Scientist: The target is a transposon protein from Burkholderiales, possibly just one domain of it.

Target sequence: MHPLFTDAEHTALQANGQQSRQCHNFDPMPVVKLFTPDANGTWLLSEIDPDDPDRAYGLCDVGIGMPELGWVSLQELAEVRGPMRMPIARDMHFRARKTLNAYARDARLAGGIVM

Starting binder: MEELKKEARKIILEIVELYKKGEMTEEKKEEFIKRFKEVLKKIKKIQGGYLDKLISEEELIKRLFRQAKKIAEEMQ

Here is the predicted structure of the unmutated complex.
């Protein structure tokens, strides 16, 4: 079991990564939402790089309201501890309502990830 | 913390207006960078070393202008 998300989520992230290599305009729904319980960080992840299983792609806000699409290291996320030493947690109730790019556009206009 | 996030957002929106008008200069960029660094200094006092471990100040400054430019383009 991956420390950040379930086996099912891991499989979906990998499948999206494979599809992304095959399709230039691939814009999947985010698979998993991660957050910092003791800070303001949020990550909506949609893909894992098929050539580097440590690299995940998503919409990332490190906690200052400047969300941006990008690649993140899963090992680095697993090692993150907030100001009260809490690890990053998975939002068990997250259900994507729109594609990753739609979340990104809305977040840029709002100044934060909008669920 | 919410006031500091609002200050950072205000800086982004001011930069957006300059990009929309084609009036951004290197002198104005330096002024925005100085303002943004003061906001970051205050945020880091509240969060300790958490933010520094996630992202460098240099990258946050690059994001400031990149996001503003993208917003300006999307409004056209």
């Amino acid at each position: 079991m991956h420390p950040l998300f379930t086996d099912a989520e891991h499989t979906a992230l990998q499948a999206n990564g494979q599809q992304s290599r095959q399709c230039h305009n691939f814009d999947p729904m985010p698979v998993v939402k991660l957050f910092t319980p003791d800070a303001n960080g949020t990550w909506l992840l949609s893909e894992i790089d098929p050539d580097d299983p440590d690299r995940a792609y998503g919409l990332c806000d490190v906690g200052i309201g400047m969300p941006e699409l990008g690649w993140v290291s899963l090992q680095e996320l697993a090692e993150v501890r907030g100001p009260m030493r809490m690890p990053i947690a998975r939002d068990m109730h997250f259900r994507a309502r729109k594609t990753l790019n739609a979340y990104a556009r809305d977040a840029r206009l709002a100044g934060g990830i909008v669920m | 913390m919410e006031e500091l996030k609002k200050e950072a957002r205000k800086i982004i929106l001011e930069i957006v207006e300059l990009y929309k008008k084609g009036e951004m200069t290197e002198e104005k960029k330096e002024e925005f960078i100085k303002r943004f660094k003061e906001v970051l200094k205050k945020i880091k006092k509240i969060q300790g070393g958490y933010l520094d471990k996630l992202i460098s100040e240099e990258e946050l400054i690059k994001r400031l202008f990149r996001q503003a430019k993208k917003i300006a383009e999307e409004m056209q």

Colleague: All the structures and binding outcomes here are computed predictions, not measurements.

Scientist: Could Met1Phe/Phe36Met give the binder a tighter hold on the target?

Colleague: No, the predicted hold is looser, so the starting design remains the current lead. Binder position 1 only grazes the target either way. In helix 2, Phe36 rests against target Met66, whereas Met36 makes no steady contact, and binder Gln67 loses its hydrogen bond to Met66's backbone. Removing the aromatic ring may be the cost, though neither mutation is tested alone.

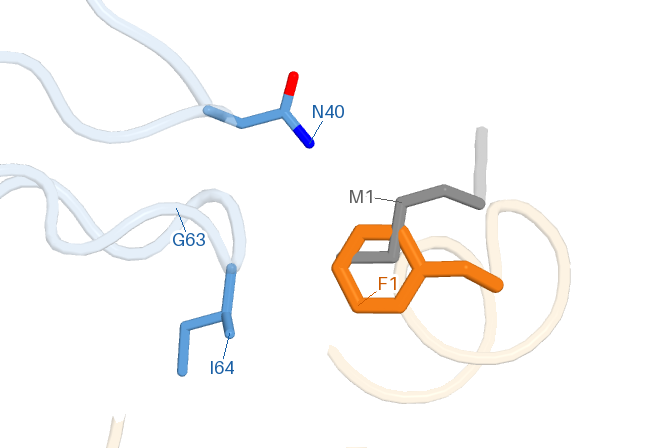
Met1Phe near target Asn40, Gly63 and Ile64, with the old side chain gray, the new one orange and target residues blue. In every panel, a dashed line is a polar contact in that particular model; only those that persist from model to model count as bonds in the text.

Scientist: Is Leu60Ala expected to keep, gain or lose binding?

Colleague: It is likely to keep it, and the current lead stands. Leu60, in helix 4, packs against target Ile64, which alanine hardly reaches. Binder Lys5 also leaves Ile64, but binder Arg63 settles against target Met66, perhaps compensating.

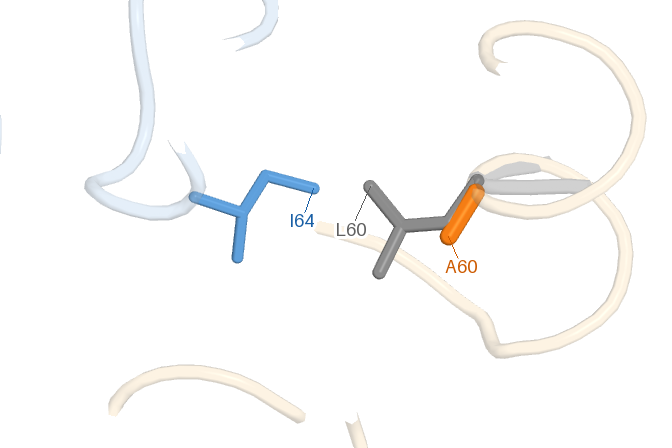
Leu60Ala beside target Ile64.

Scientist: Is Ile71Gln predicted to bind more strongly or more weakly than the current lead?

Colleague: More weakly. Ile71, in helix 4, lies against target Arg108, while glutamine only brushes it and Leu109. Arginine has a hydrocarbon stem beneath its charged tip, which probably suits a nonpolar neighbor better.

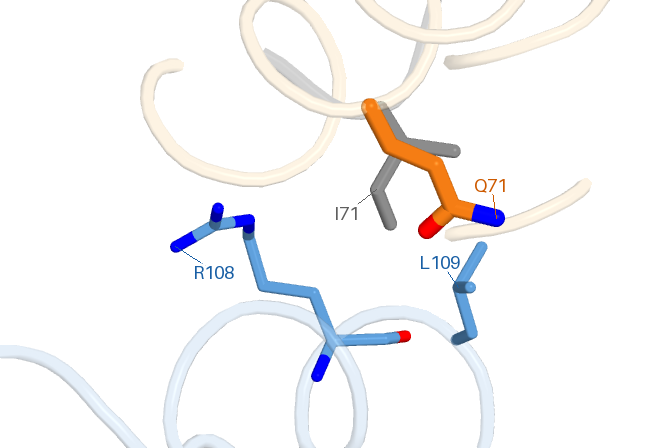
Ile71Gln beside target Arg108 and Leu109.

Scientist: What would you expect Gln47Lys/Leu64Phe to do to binding?

Colleague: Probably weaken it greatly. Position 47, in helix 2, barely meets the target either way, and Phe64, in helix 4, contacts target Met66 as leucine does. Elsewhere, binder Ile12 leaves Met66, Ile55 leaves target Val62, and binder Gln67 loses its bond to Met66's backbone. The bulky ring or the new charge could be disrupting the fit.

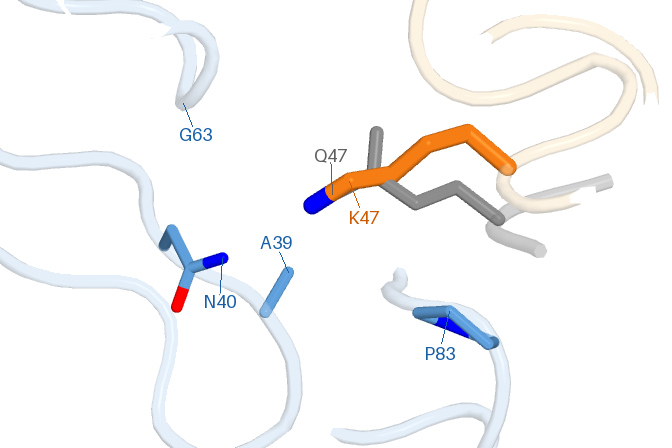
Gln47Lys near target Ala39, Asn40, Gly63 and Pro83.

Scientist: True or false: Leu64Ile/Ile71Val would cost the binder some binding.

Colleague: True, the prediction is a loss. These helix 4 positions still meet target Met66 and Arg108, respectively, and binder Arg63 adds contact with Met66. The contacts don't explain the decline, and neither mutation can be singled out.

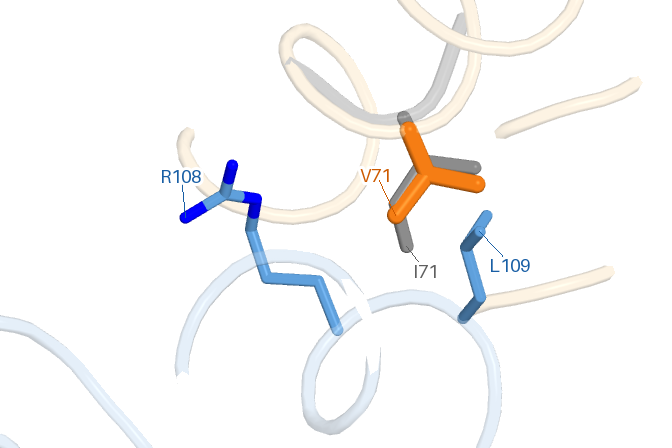
Ile71Val beside target Arg108 and Leu109.

Scientist: Could Ile55Leu tighten the hold?

Colleague: No, the modelled hold stays similar, so it is not adopted. Either side chain at this binder loop position covers target Val62, as suits hydrophobic residues of equal size. Binder Ile12 slips off target Met66 without evident cost.

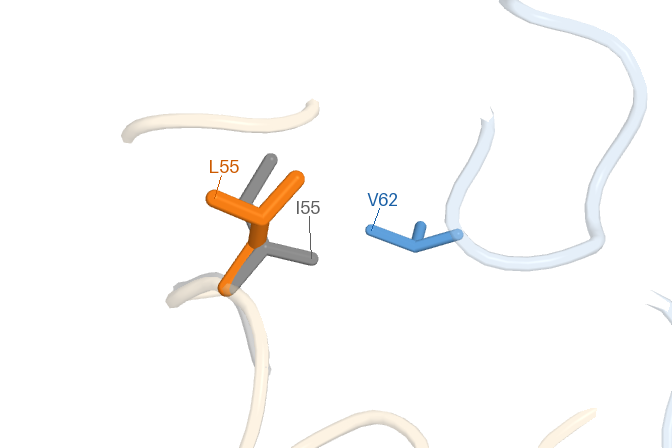
Ile55Leu beside target Val62.

Scientist: Should Arg66His keep, gain or lose binding?

Colleague: It is expected to keep it, leaving the current lead in place. Arg66, in helix 4, forms a salt bridge with target Glu68, and histidine offers a hydrogen bond instead. Binder Arg63 loses its bridge to Glu68 too, suggesting these charge pairs are not essential.

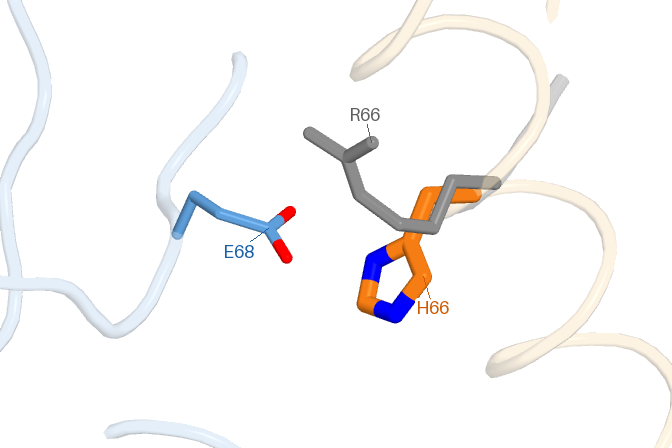
Arg66His beside target Glu68.

Scientist: Which better describes Ala8Leu/Leu40Ile, a stronger binder or a weaker one?

Colleague: A stronger one in the predictions, and it becomes the current lead. Ala8, in helix 1, has no steady target contact, but leucine reaches the target's hydrophobic loop residue Ile64. Position 40, in helix 2, only skims Ile64 either way. Binder Ile55, Leu60 and Leu64 lose their packing on target Val62, Ile64 and Met66, respectively. The new leucine contact plausibly outweighs that, but its effect isn't isolated.

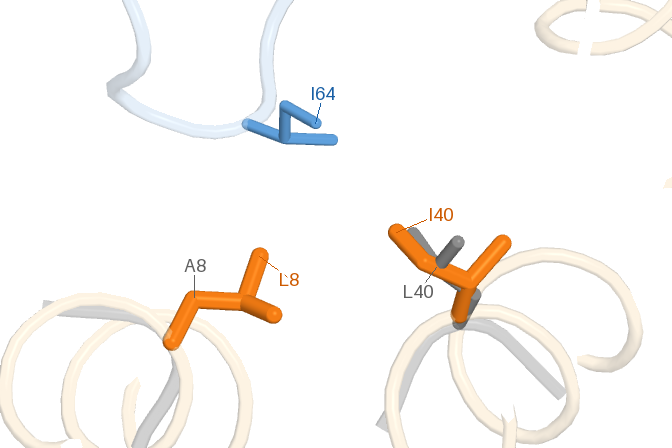
Ala8Leu/Leu40Ile beside target Ile64.

Scientist: What might Leu54Val do to binding strength?

Colleague: Probably nothing, so leucine stays. Leu54, in helix 3, sits against target Trp43, Val62 and Val80, and the shorter valine gives up Trp43. Binder Leu51 leaves Val62 while Leu60 returns to target Ile64, so the changes may balance.

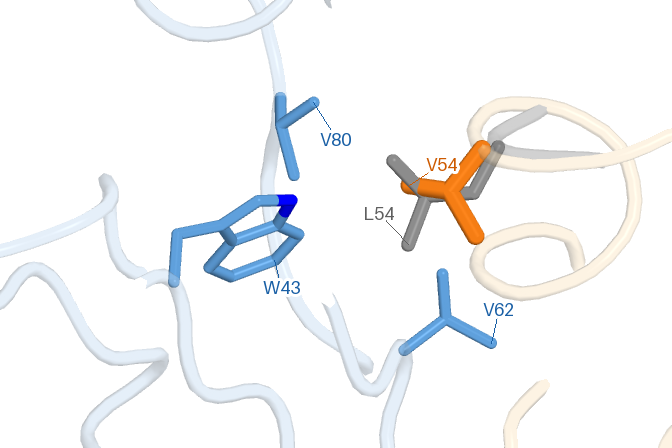
Leu54Val among target Trp43, Val62 and Val80.

Scientist: True or false: Ile12Val would sacrifice some binding.

Colleague: False; predicted binding is retained, and the current lead is unchanged. Ile12, in helix 1, now only grazes target Met66, so there seems little to lose when valine falls out of contact. Binder Leu64 also regains its packing on Met66.

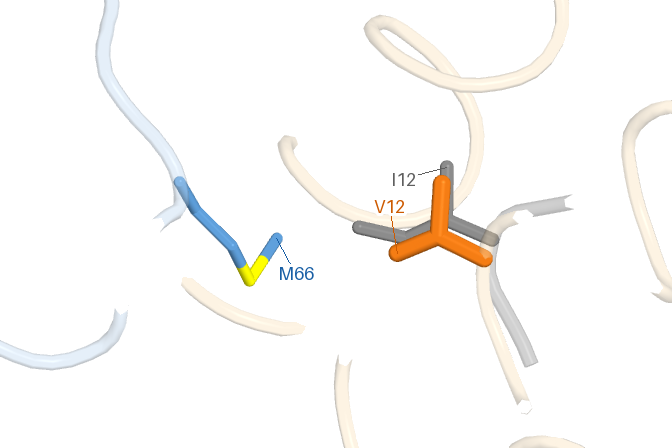
Ile12Val near target Met66.

Scientist: Could Gln47Leu give a firmer grip?

Colleague: Yes, the computed grip is firmer, making this the current lead. Glutamine lightly touches target Gly63 and Pro83, and leucine lightly touches Ile64 and Pro83. Binder Tyr50 gains packing on target Val62, while Leu51 leaves Ile64. A nonpolar side chain may suit these greasy surroundings and help seat Tyr50, though its own contacts explain little.

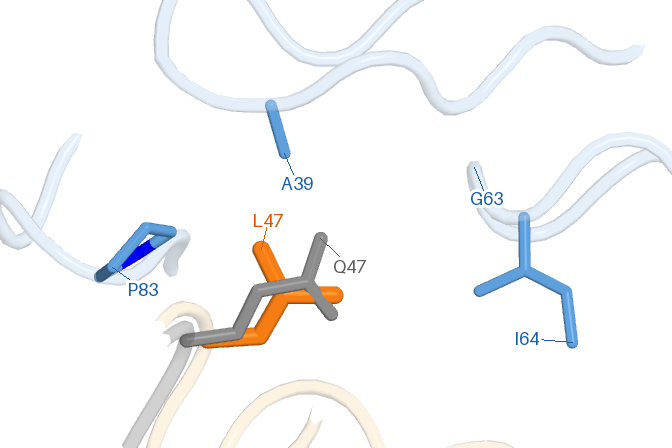
Gln47Leu near target Ala39, Gly63, Ile64 and Pro83.

Scientist: Do you expect Ile71Leu to keep, gain or lose binding?

Colleague: Likely keep it, so isoleucine stays. The binder side chain shifts from target Arg108 to Leu109, in the same target helix. Considering the glutamine and valine variants too, I infer that a fairly large hydrophobic residue fits here, with either partner.

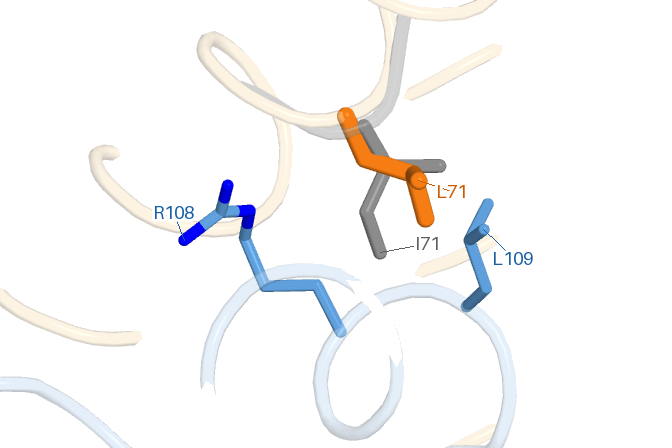
Ile71Leu beside target Arg108 and Leu109.

Scientist: Would Ile12Tyr make a stronger binder than the current lead, or a weaker one?

Colleague: A weaker one, as modelled. In the current lead, Ile12 is back against target Met66, whereas tyrosine merely brushes Arg108. Binder Gln67 loses its packing and backbone bond with Met66, bonding to target Glu68 instead, and binder Ile71 gains contact with target Leu109. Since valine is tolerated, the likelier problem is the ring's bulk disturbing its neighbors.

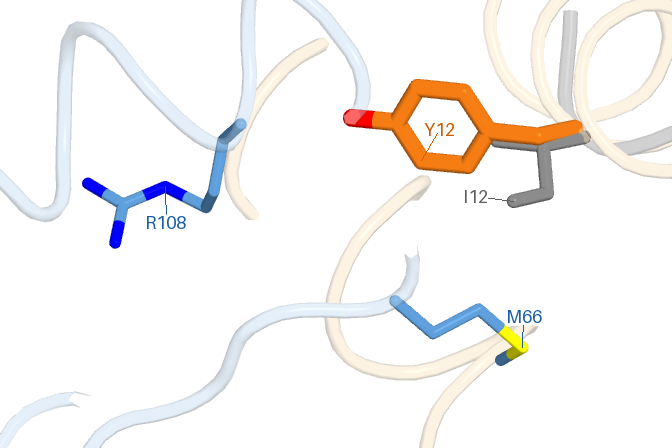
Ile12Tyr near target Met66 and Arg108.

Scientist: What do you expect from Gln67Leu?

Colleague: Probably stronger binding, and it takes over as the current lead. Gln67, in helix 4, packs on target Met66 and hydrogen-bonds to the backbone of Met66 and Pro67. Leucine gives up those bonds but spans Met66 and Arg108, while binder Met75 gains contact with target Leu109. Burying more nonpolar surface apparently outweighs the bonds, which partly just replace bonds to water.

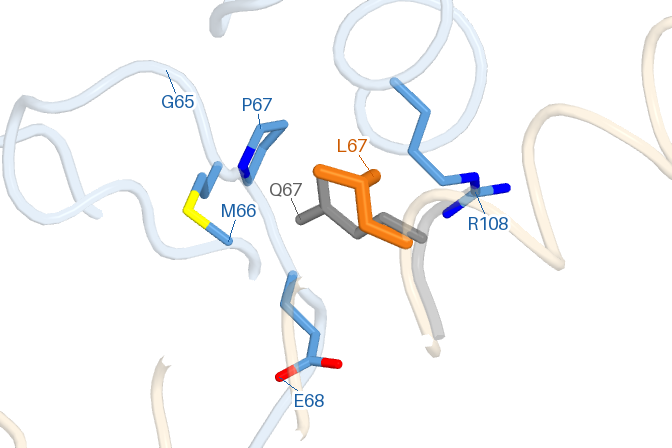
Gln67Leu among target Gly65, Met66, Pro67, Glu68 and Arg108.

Scientist: True or false: Ile46Val would cost some binding.

Colleague: False; binding is predicted to hold, and the current lead stays. Both side chains at this helix 2 position scarcely reach target Pro83, so trimming a carbon probably matters little.

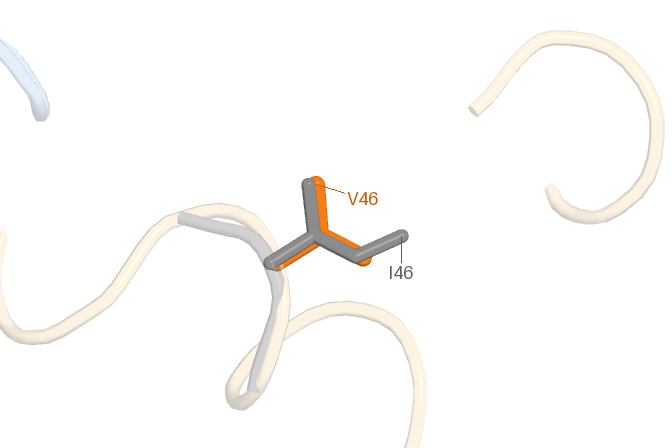
Ile46Val, with no target residue close enough to be drawn.

Scientist: Could Leu67Val tighten the binder's hold?

Colleague: No, the predicted hold is looser. Valine contacts target Glu68 in place of Met66 and Arg108. Being hydrophobic seems insufficient here: the side chain probably needs leucine's reach, and valine is also less comfortable in a helix.

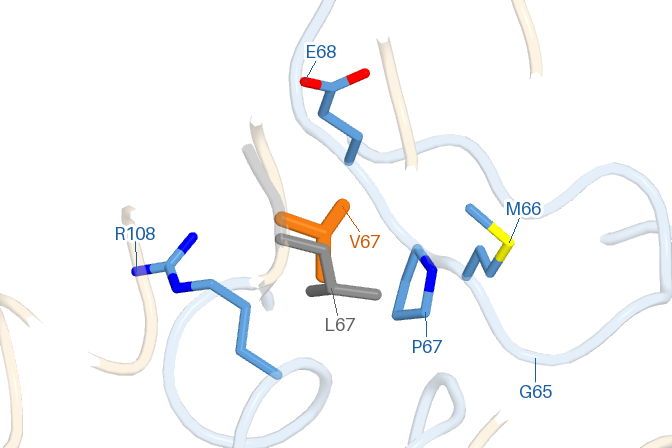
Leu67Val among target Gly65, Met66, Pro67, Glu68 and Arg108.

Scientist: Which design comes out best overall?

Colleague: The one carrying Ala8Leu/Leu40Ile/Gln47Leu/Gln67Leu. It is predicted to bind far better than the starting design, with a confidently modelled interface.

Final binder: MEELKKELRKIILEIVELYKKGEMTEEKKEEFIKRFKEVIKKIKKILGGYLDKLISEEELIKRLFRLAKKIAEEMQ

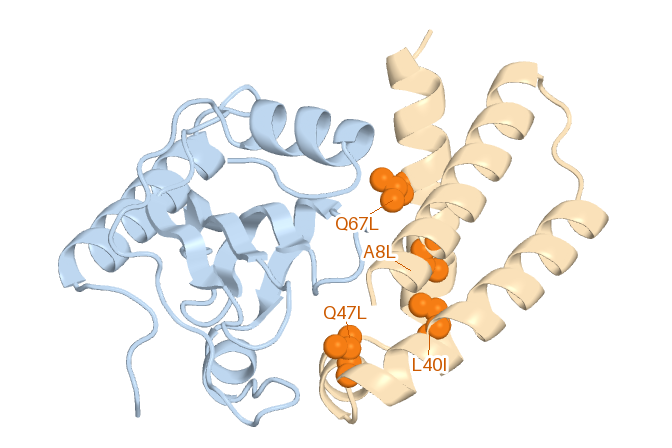
The whole final complex, with the target pale blue, the binder pale orange and side chains that differ from the start as orange spheres.

Scientist: So what does this target want from a binder?

Colleague: The predictions favor hydrophobic cover for the target loop bearing Val62, Ile64 and Met66. Binder Leu8, Ile43 and the stem of Lys5 meet Ile64, Phe36 meets Met66, and Leu67 links Met66 to Arg108. Binder Tyr50 lies among target Thr36, Ala39, Val62, Val80, Gly82 and Pro83 and hydrogen-bonds to Val62's backbone, with binder Leu51 and Leu54 extending that patch and leucine preferred at nearby position 47.

On the target helix carrying Arg108 and Leu109, they favor isoleucine or leucine at binder position 71, flanked by Lys70 and Met75. Binder Arg9 bonds to the backbone there, and Glu74 pairs with Arg108, though neither these nor Tyr50 are varied. Binder Arg63 and Arg66 pair with target Glu68, but those bridges look replaceable, and binder positions 12, 46, 54 and 60 tolerate some trimming.

In the binder, the predictions argue against tyrosine at 12, glutamine at 71 and valine at 67. Methionine at 36, lysine at 47, phenylalanine or isoleucine at 64 and valine at 71 also warrant caution, though each appears only alongside another mutation. Overall, they favor nonpolar side chains long enough to reach the target without crowding their neighbors.